Designing a minibinder against a CopG family ribbon-helix-helix protein

The target was a ribbon-helix-helix protein of the CopG family: MGNKVKTYAVRLLPEIAEFYDQLAESEGIRTSKLFSKILSNHFQSNAVTQQANRIENLVDRLEQRLDDFELKNSLSEKYYEDFSTTYMMLVWLMMKNDATRDEIRSMQSKGTLYAERNFSKQD

The starting binder was: MTAEELRRRLEEAARRNPNFTISDSFEVLIEAIDEINREGPPNPALAVHEVMQATLSFILDHFYS

Predicted structure:
């Protein structure tokens, strides 16, 4: 099993092709590499937007349920503080760090390598 | 619906889905809160707090340890 790079042929209007040929030349890369870069950036931006929309929806749904509880129940000051802290940590984790287990562990490994490269090993 | 049952559901969901995310954990949590609302336990705020704490503990254990 392997992930093979796929190649597609696209037909472009002449003015569009000329624009990207000039842009690729100014960046010092082949036009095909420029297209790969642009399409990769678009894919990442679209995935991030979809994830942000999902996260916003989940936060709204959770807040709706918690508001309903607050309207129906009187909370002691101590219990309210503990509840609010747990809520804020959950939302913060989701909004800032939503990812798969493998992605999170990969970022931790990269952080370790970056620290070793840039900040001499320290005790 | 209890913290133990929620934890069990989270662990099973993550086992079934290698791409399980923190957002997926929130889906499970929201369903648990809806169950608590339907059950109407004597202290629903405490029950919700306990499942939220279990979800936080699971996220820290599963994603960060």
């Amino acid at each position: 099993m392997g992930n093979k790079v796929k190649t597609y042929a696209v037909r472009l209007l002449p003015e569009i092709a000329e624009f990207y040929d000039q842009l690729a030349e100014s960046e010092g890369i082949r036009t095909s590499k420029l297209f790969s870069k642009i399409l990769s950036n678009h894919f990442q931006s679209n995935a991030v937007t979809q994830q942000a929309n999902r996260i916003e929806n989940l936060v709204d749904r959770l807040e709706q349920r918690l508001d309903d509880f607050e309207l129906k129940n009187s909370l002691s000051e101590k219990y309210y503080e503990d509840f609010s802290t747990t809520y804020m940590m959950l939302v913060w984790l989701m909004m800032k760090n939503d990812a798969t287990r493998d992605e999170i562990r990969s970022m931790q490994s990269k952080g370790t390598l970056y620290a070793e490269r840039n900040f001499s090993k320290q005790d | 619906m209890t913290a133990e049952e929620l934890r069990r559901r989270l662990e099973e969901a993550a086992r079934r889905n290698p791409n399980f995310t923190i957002s997926d954990s929130f889906e499970v949590l929201i369903e648990a809160i809806d169950e608590i609302n339907r059950e109407g336990p004597p202290n629903p705020a405490l029950a919700v707090h306990e499942v939220m704490q279990a979800t936080l503990s699971f996220i820290l254990d599963h994603f960060y340890s």

All structures and changes in binding were predicted by computation rather than measured.

The first candidate was I33W+D34K+L46F, and it was predicted to bind more loosely than the starting design, which remained the baseline. Binder I33 had rested against target R65 and F69, D34 had formed a salt bridge with that arginine, and L46 had touched target Y79. Lysine at 34 would put like charges together, but the candidate could not be placed reliably, and no single mutation could be blamed.

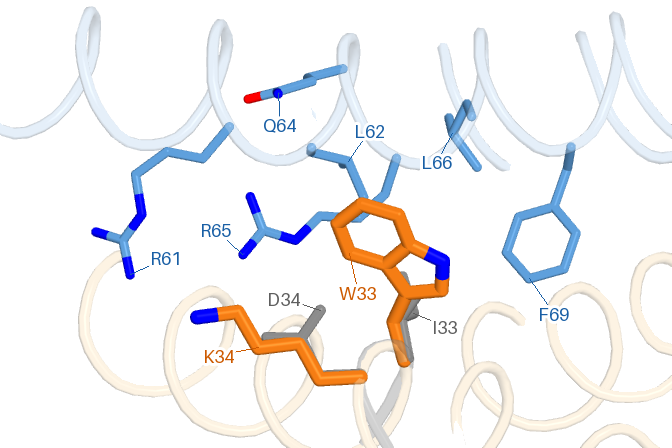
I33W and D34K laid onto the earlier pose near target R65 and F69, with old side chains gray, new ones orange and target residues blue. Only one of the repeated predictions is pictured each time, with dashes for its possible hydrogen bonds; some don't hold up in repeat predictions, and the text doesn't count them.

The affinity of V48I+M52F was predicted to stay about level with the baseline. Binder F52 kept the methionine's contacts and also reached target L62, while I48 held target F69 but lost F83. Gains and losses, here and elsewhere, may have cancelled, and neither mutation was kept.

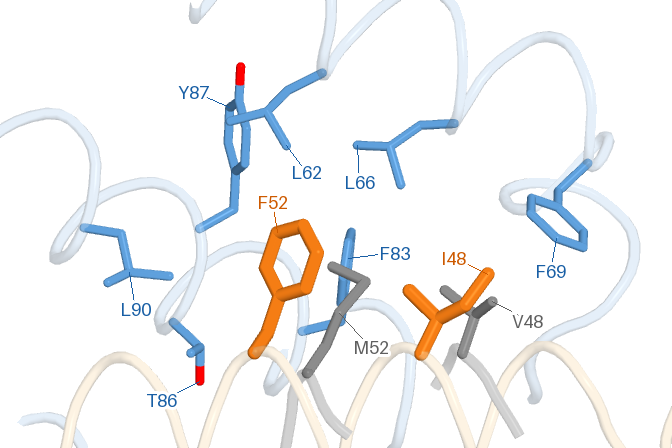
V48I and M52F among target L62, L66, F69, F83, Y87 and L90.

With F26V, the predicted affinity rose sharply, and this candidate became the baseline. In the binder's second helix, phenylalanine had touched target L58, L62, L90 and M94; valine touched only M94, while binder I30 gained target L62. The ring had perhaps crowded this hydrophobic patch, so that a smaller side chain let the helix settle better despite making fewer contacts.

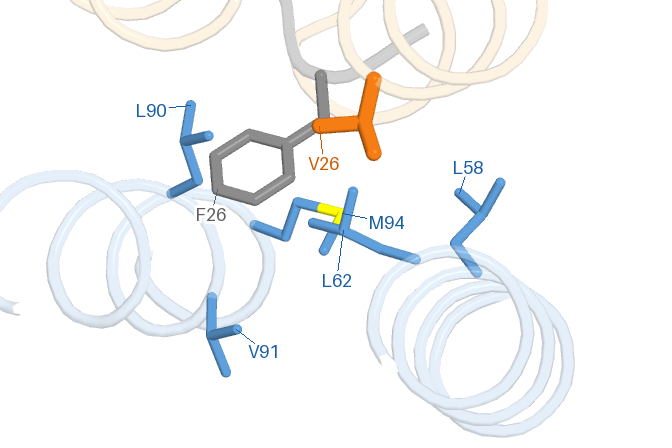
F26V beside target L58, L62, L90 and M94.

Where E27N+I30V+A45Q was introduced, predicted affinity dropped steeply, and the candidate was discarded. Binder E27 had formed salt bridges with target R54 and R61, I30 had lain against target R61, L62 and R65, and A45 had grazed target L75. No dependable complex emerged to distinguish the effects of lost charge, reduced packing and added bulk.

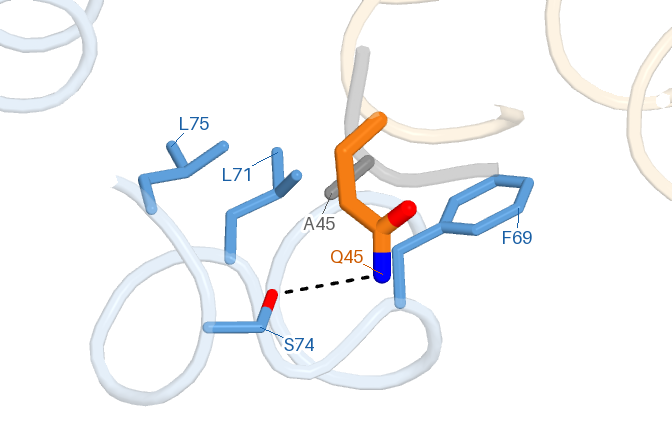
A45Q near target F69, L71, S74 and L75.

Once D24E+E27K+Y64K was applied, the binder was predicted to bind far more loosely, so the baseline stood. The new arrangement was uncertain. Although D24E preserved a negative charge, E27K put a positive one where target R54 and R61 had paired with an acid, and Y64K removed a ring from target L93 and I104. Either lysine could have been costly.

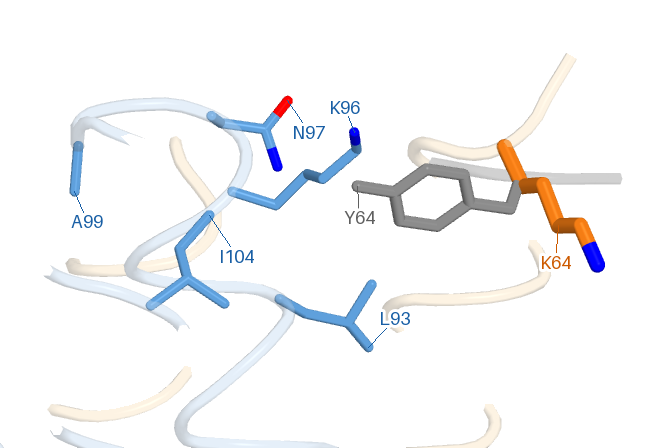
Y64K near target L93, K96, A99 and I104.

The V26L candidate's computed affinity sank below the baseline, and valine was retained. Leucine added target L90 to the contact with M94, but binder I30 lost target L62. This echoed the phenylalanine, suggesting that a longer reach at 26 disturbed packing one helical turn away.

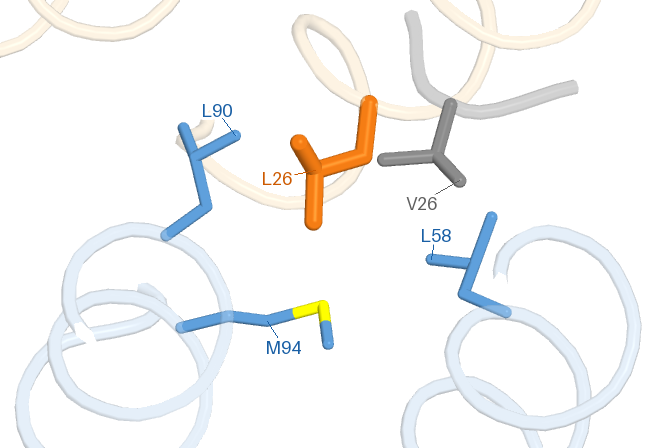
V26L beside target L58, L90 and M94.

With E27F, the predicted affinity fell, and the mutation was dropped. The ring still touched target L58 but could not replace the salt bridges to R54 and R61. Charge pairing apparently mattered more here than hydrophobic surface.

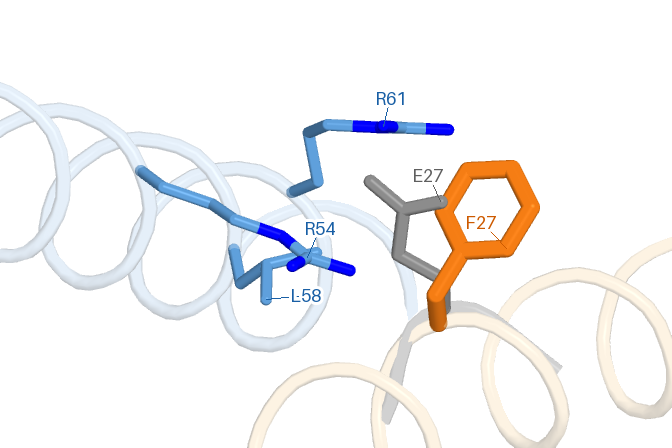
E27F among target R54, L58 and R61.

Where I30A was made, modelled affinity fell far below the baseline, and isoleucine stayed. The binder could no longer be positioned with confidence. Alanine was probably too short to fill the space beside target L62, R61 and R65; arginines, though charged at the tip, offer hydrocarbon stems for packing.

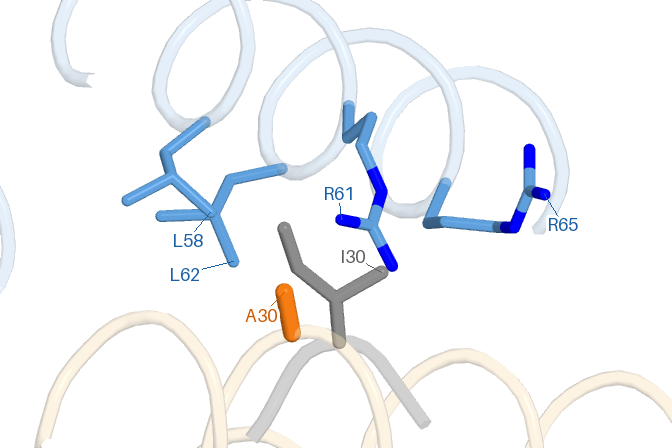
I30A beside target L58, R61, L62 and R65.

Once I22W was introduced, the binder was expected to hold the target much more loosely, and the candidate was rejected. Isoleucine had sat against target L93 and M94. The large indole may not have fitted there, though no trustworthy structure was available to confirm a clash.

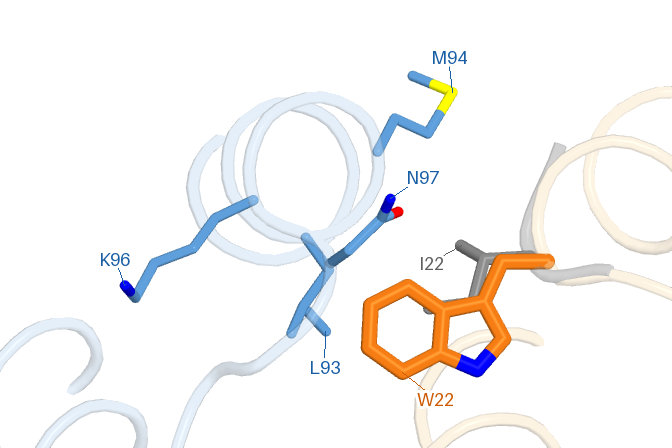
I22W near target L93, M94, K96 and N97.

The S23N candidate's predicted affinity dropped below the baseline, so serine remained. The contact at binder position 23 moved from target R54 to L58, and binder I30 lost target L62. A polar amide was plausibly a poor partner for leucine, whose side chain offers no hydrogen bonds.

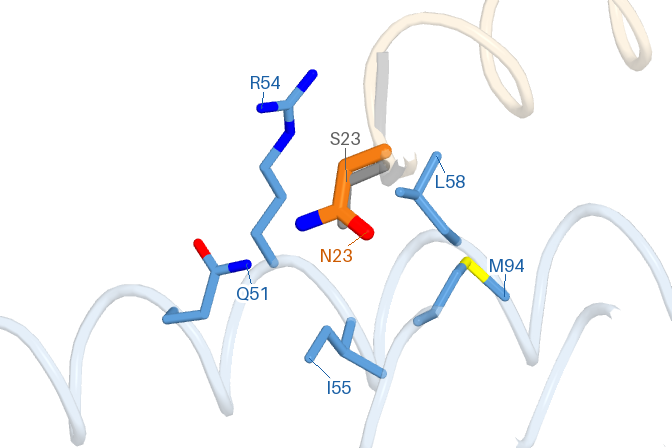
S23N near target R54, I55, L58 and M94.

With E27F+L60V, the computed affinity fell, and neither mutation was kept. The salt bridges to target R54 and R61 vanished again, and valine gave up binder L60's faint contact with target L93, I104 and Q108. E27F had been unfavorable alone, so the part played by L60V was unclear.

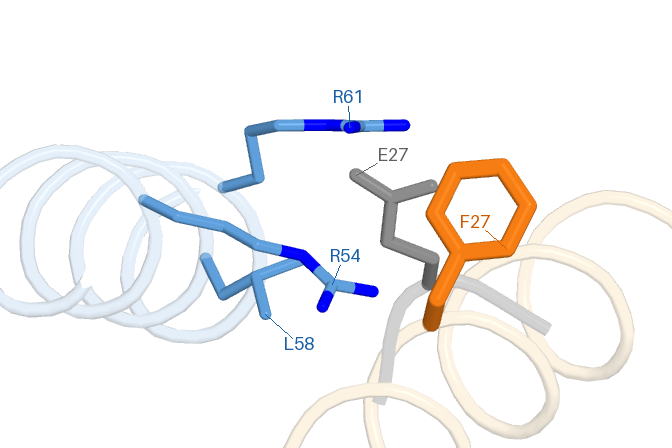
E27F facing target R54, L58 and R61.

Where I22L+D24H+I30W was made, predicted affinity plunged, leaving the baseline unchanged. The mutations reshaped the side chain beside target L93 and M94, removed an acid paired with target R54, and put a bulky ring where isoleucine had met target L62. Without a reliable model of the complex, the cause remained open.

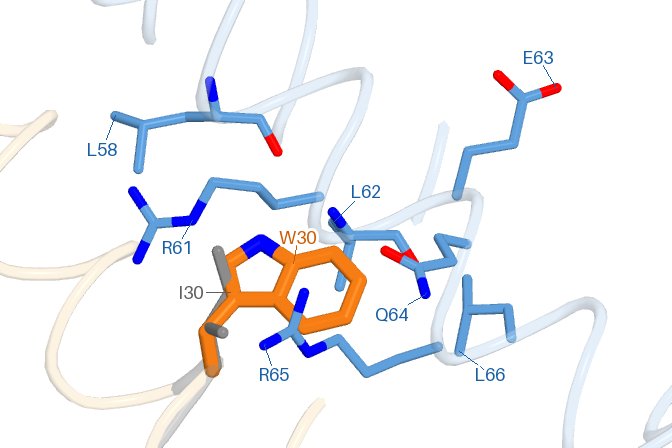
I30W laid onto the earlier pose near target L58, R61, L62 and R65.

Once S23L+N37K+H49L was introduced, the binder was predicted to bind more tightly, and all three mutations entered the baseline. Whereas serine had touched only target R54, leucine also reached I55, L58 and M94. Binder K37 gained a contact with target F69, and L49 kept the histidine's neighbors, target Y79, D82 and F83. Wider hydrophobic packing at 23 was a plausible contributor, but this candidate did not isolate it.

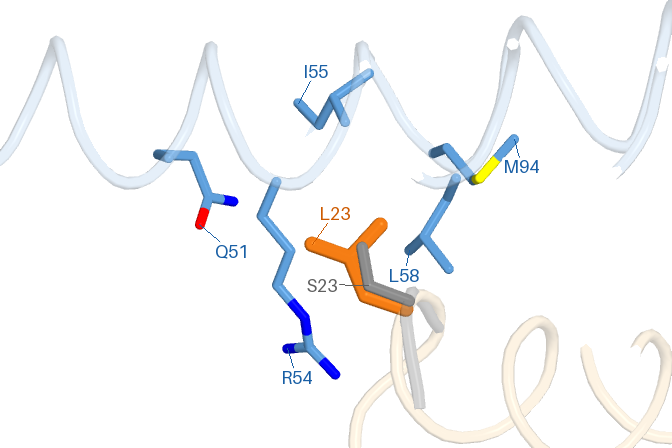
S23L among target R54, I55, L58 and M94.

The affinity of I22M was computed to stay roughly level with the baseline, and isoleucine was kept. Methionine retained target L93 but lost M94. Its flexible chain apparently fitted where the rigid tryptophan had not.

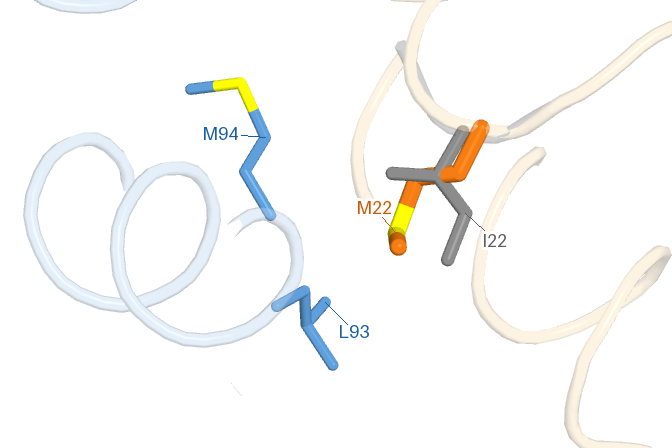
I22M beside target L93 and M94.

With V26I+L49H, the predicted affinity rose, and this pair was carried forward. Binder I26 touched target L58 and M94, as valine had in the baseline. The restored H49, in the third helix, kept target D82 and F83 and exchanged Y79 for L75. Isoleucine preserved valine's branching near the backbone, and histidine may have suited the acidic D82 better than leucine, but the two effects could not be separated.

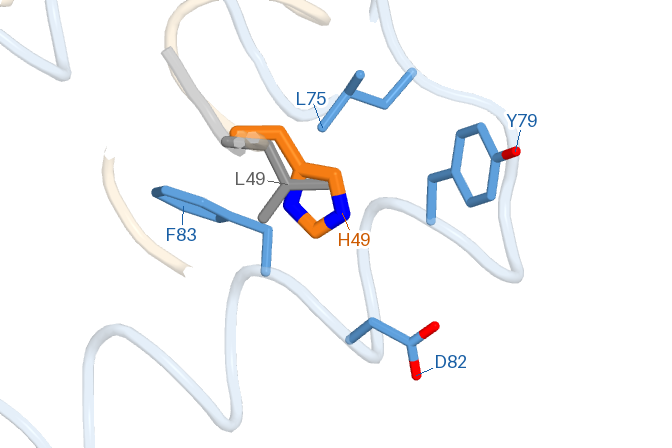
L49H among target L75, Y79, D82 and F83.

Where E50R was made, predicted affinity was essentially preserved, and the baseline stood. Glutamate had made no consistent contact, and arginine only brushed target Y79. This position was probably too peripheral for its charge to matter much.

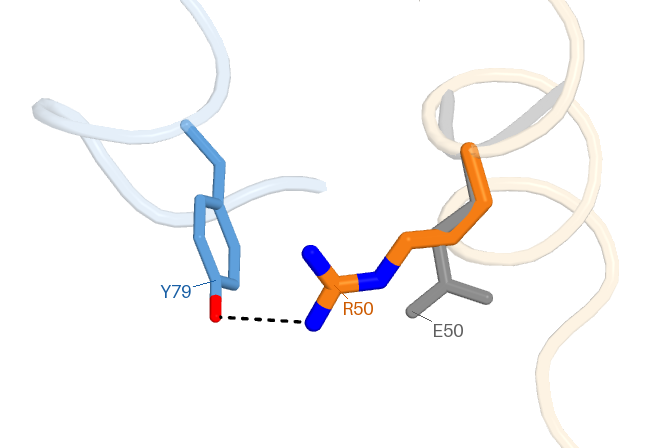
E50R near target Y79.

Once D24Y+P44N was applied, the binder was modelled as binding more loosely, and the pair was set aside. Tyrosine reduced the salt bridge with target R54 to a glancing contact, while asparagine scarcely reached target F69, against which proline had rested. Binder L60 also lost target I104. Either mutation could have been responsible.

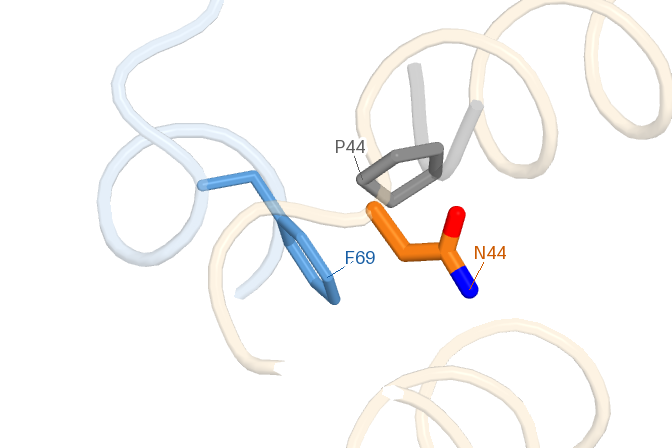
P44N beside target F69.

The E27M candidate's expected affinity sank below the baseline, so glutamate stayed. Like phenylalanine, methionine kept target L58 but forfeited the salt bridges to R54 and R61. That a slimmer side chain also fared worse pointed to the missing charge rather than to bulk.

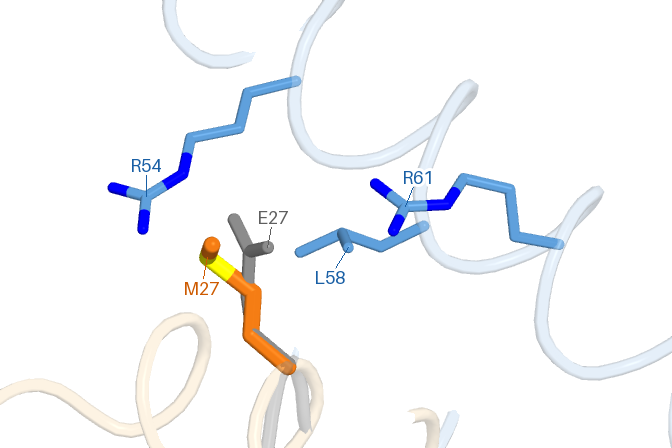
E27M among target R54, L58 and R61.

With L23V, the predicted affinity fell, and leucine was retained. Valine touched the same target residues, R54, I55, L58 and M94, while binder I26 shifted from target L58 to L90. The contacts did not clearly explain the loss, although the shorter side chain may have filled the site less snugly.

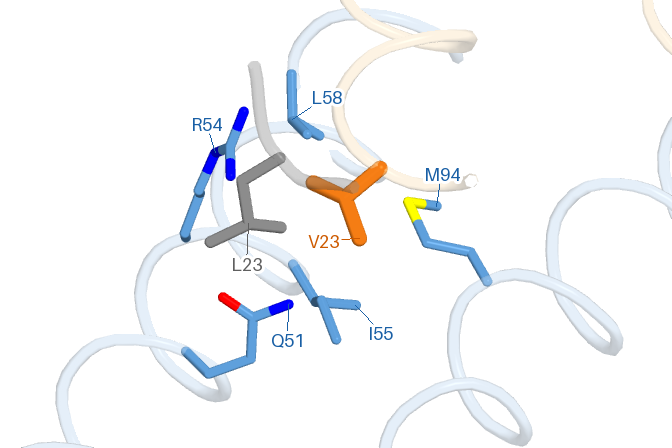
L23V among target R54, I55, L58 and M94.

The best design overall carried S23L+F26I+N37K and was predicted to bind far more tightly than the starting binder, through a confidently modelled interface. Its sequence was: MTAEELRRRLEEAARRNPNFTILDSIEVLIEAIDEIKREGPPNPALAVHEVMQATLSFILDHFYS

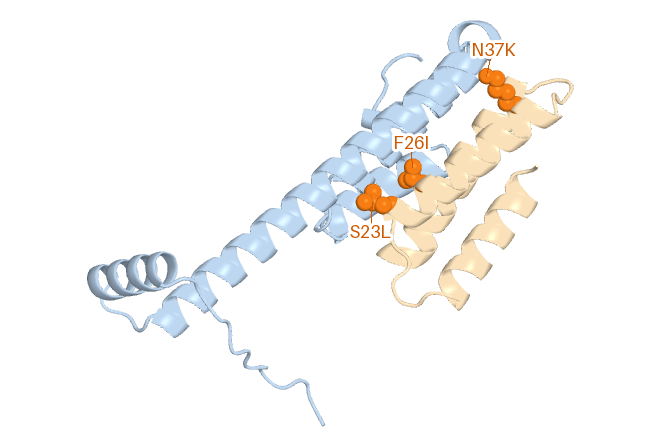
The whole final complex, with the target pale blue, the binder pale orange and the side chains that differ from the start as orange spheres.

The predictions favored a hydrophobic face on the binder's second and third helices, edged by acids that met the target's arginines. In the second helix, this meant isoleucine or methionine at 22, leucine at 23, a compact branched isoleucine or valine at 26, and isoleucine at 30, together covering target I55, L58, L62 and M94. Binder D24, E27 and D34 paired with target R54, R61 and R65, with the clearest evidence for E27. Binder I33 and K37 lay against target F69, and the lysine also formed a salt bridge with target D68 in the final model.

In the third helix, where the evidence was less direct, the favored design kept H49 beside target D82 and F83, M52 and L56 against target L90, and Y64 against target L93 and I104. The predictions disfavored removing the acid at 27, placing tryptophan at 22, using asparagine or valine at 23, choosing leucine or phenylalanine at 26, and shrinking 30 to alanine. Side chains that matched the local shape and charge fared better than those that merely touched more of the target.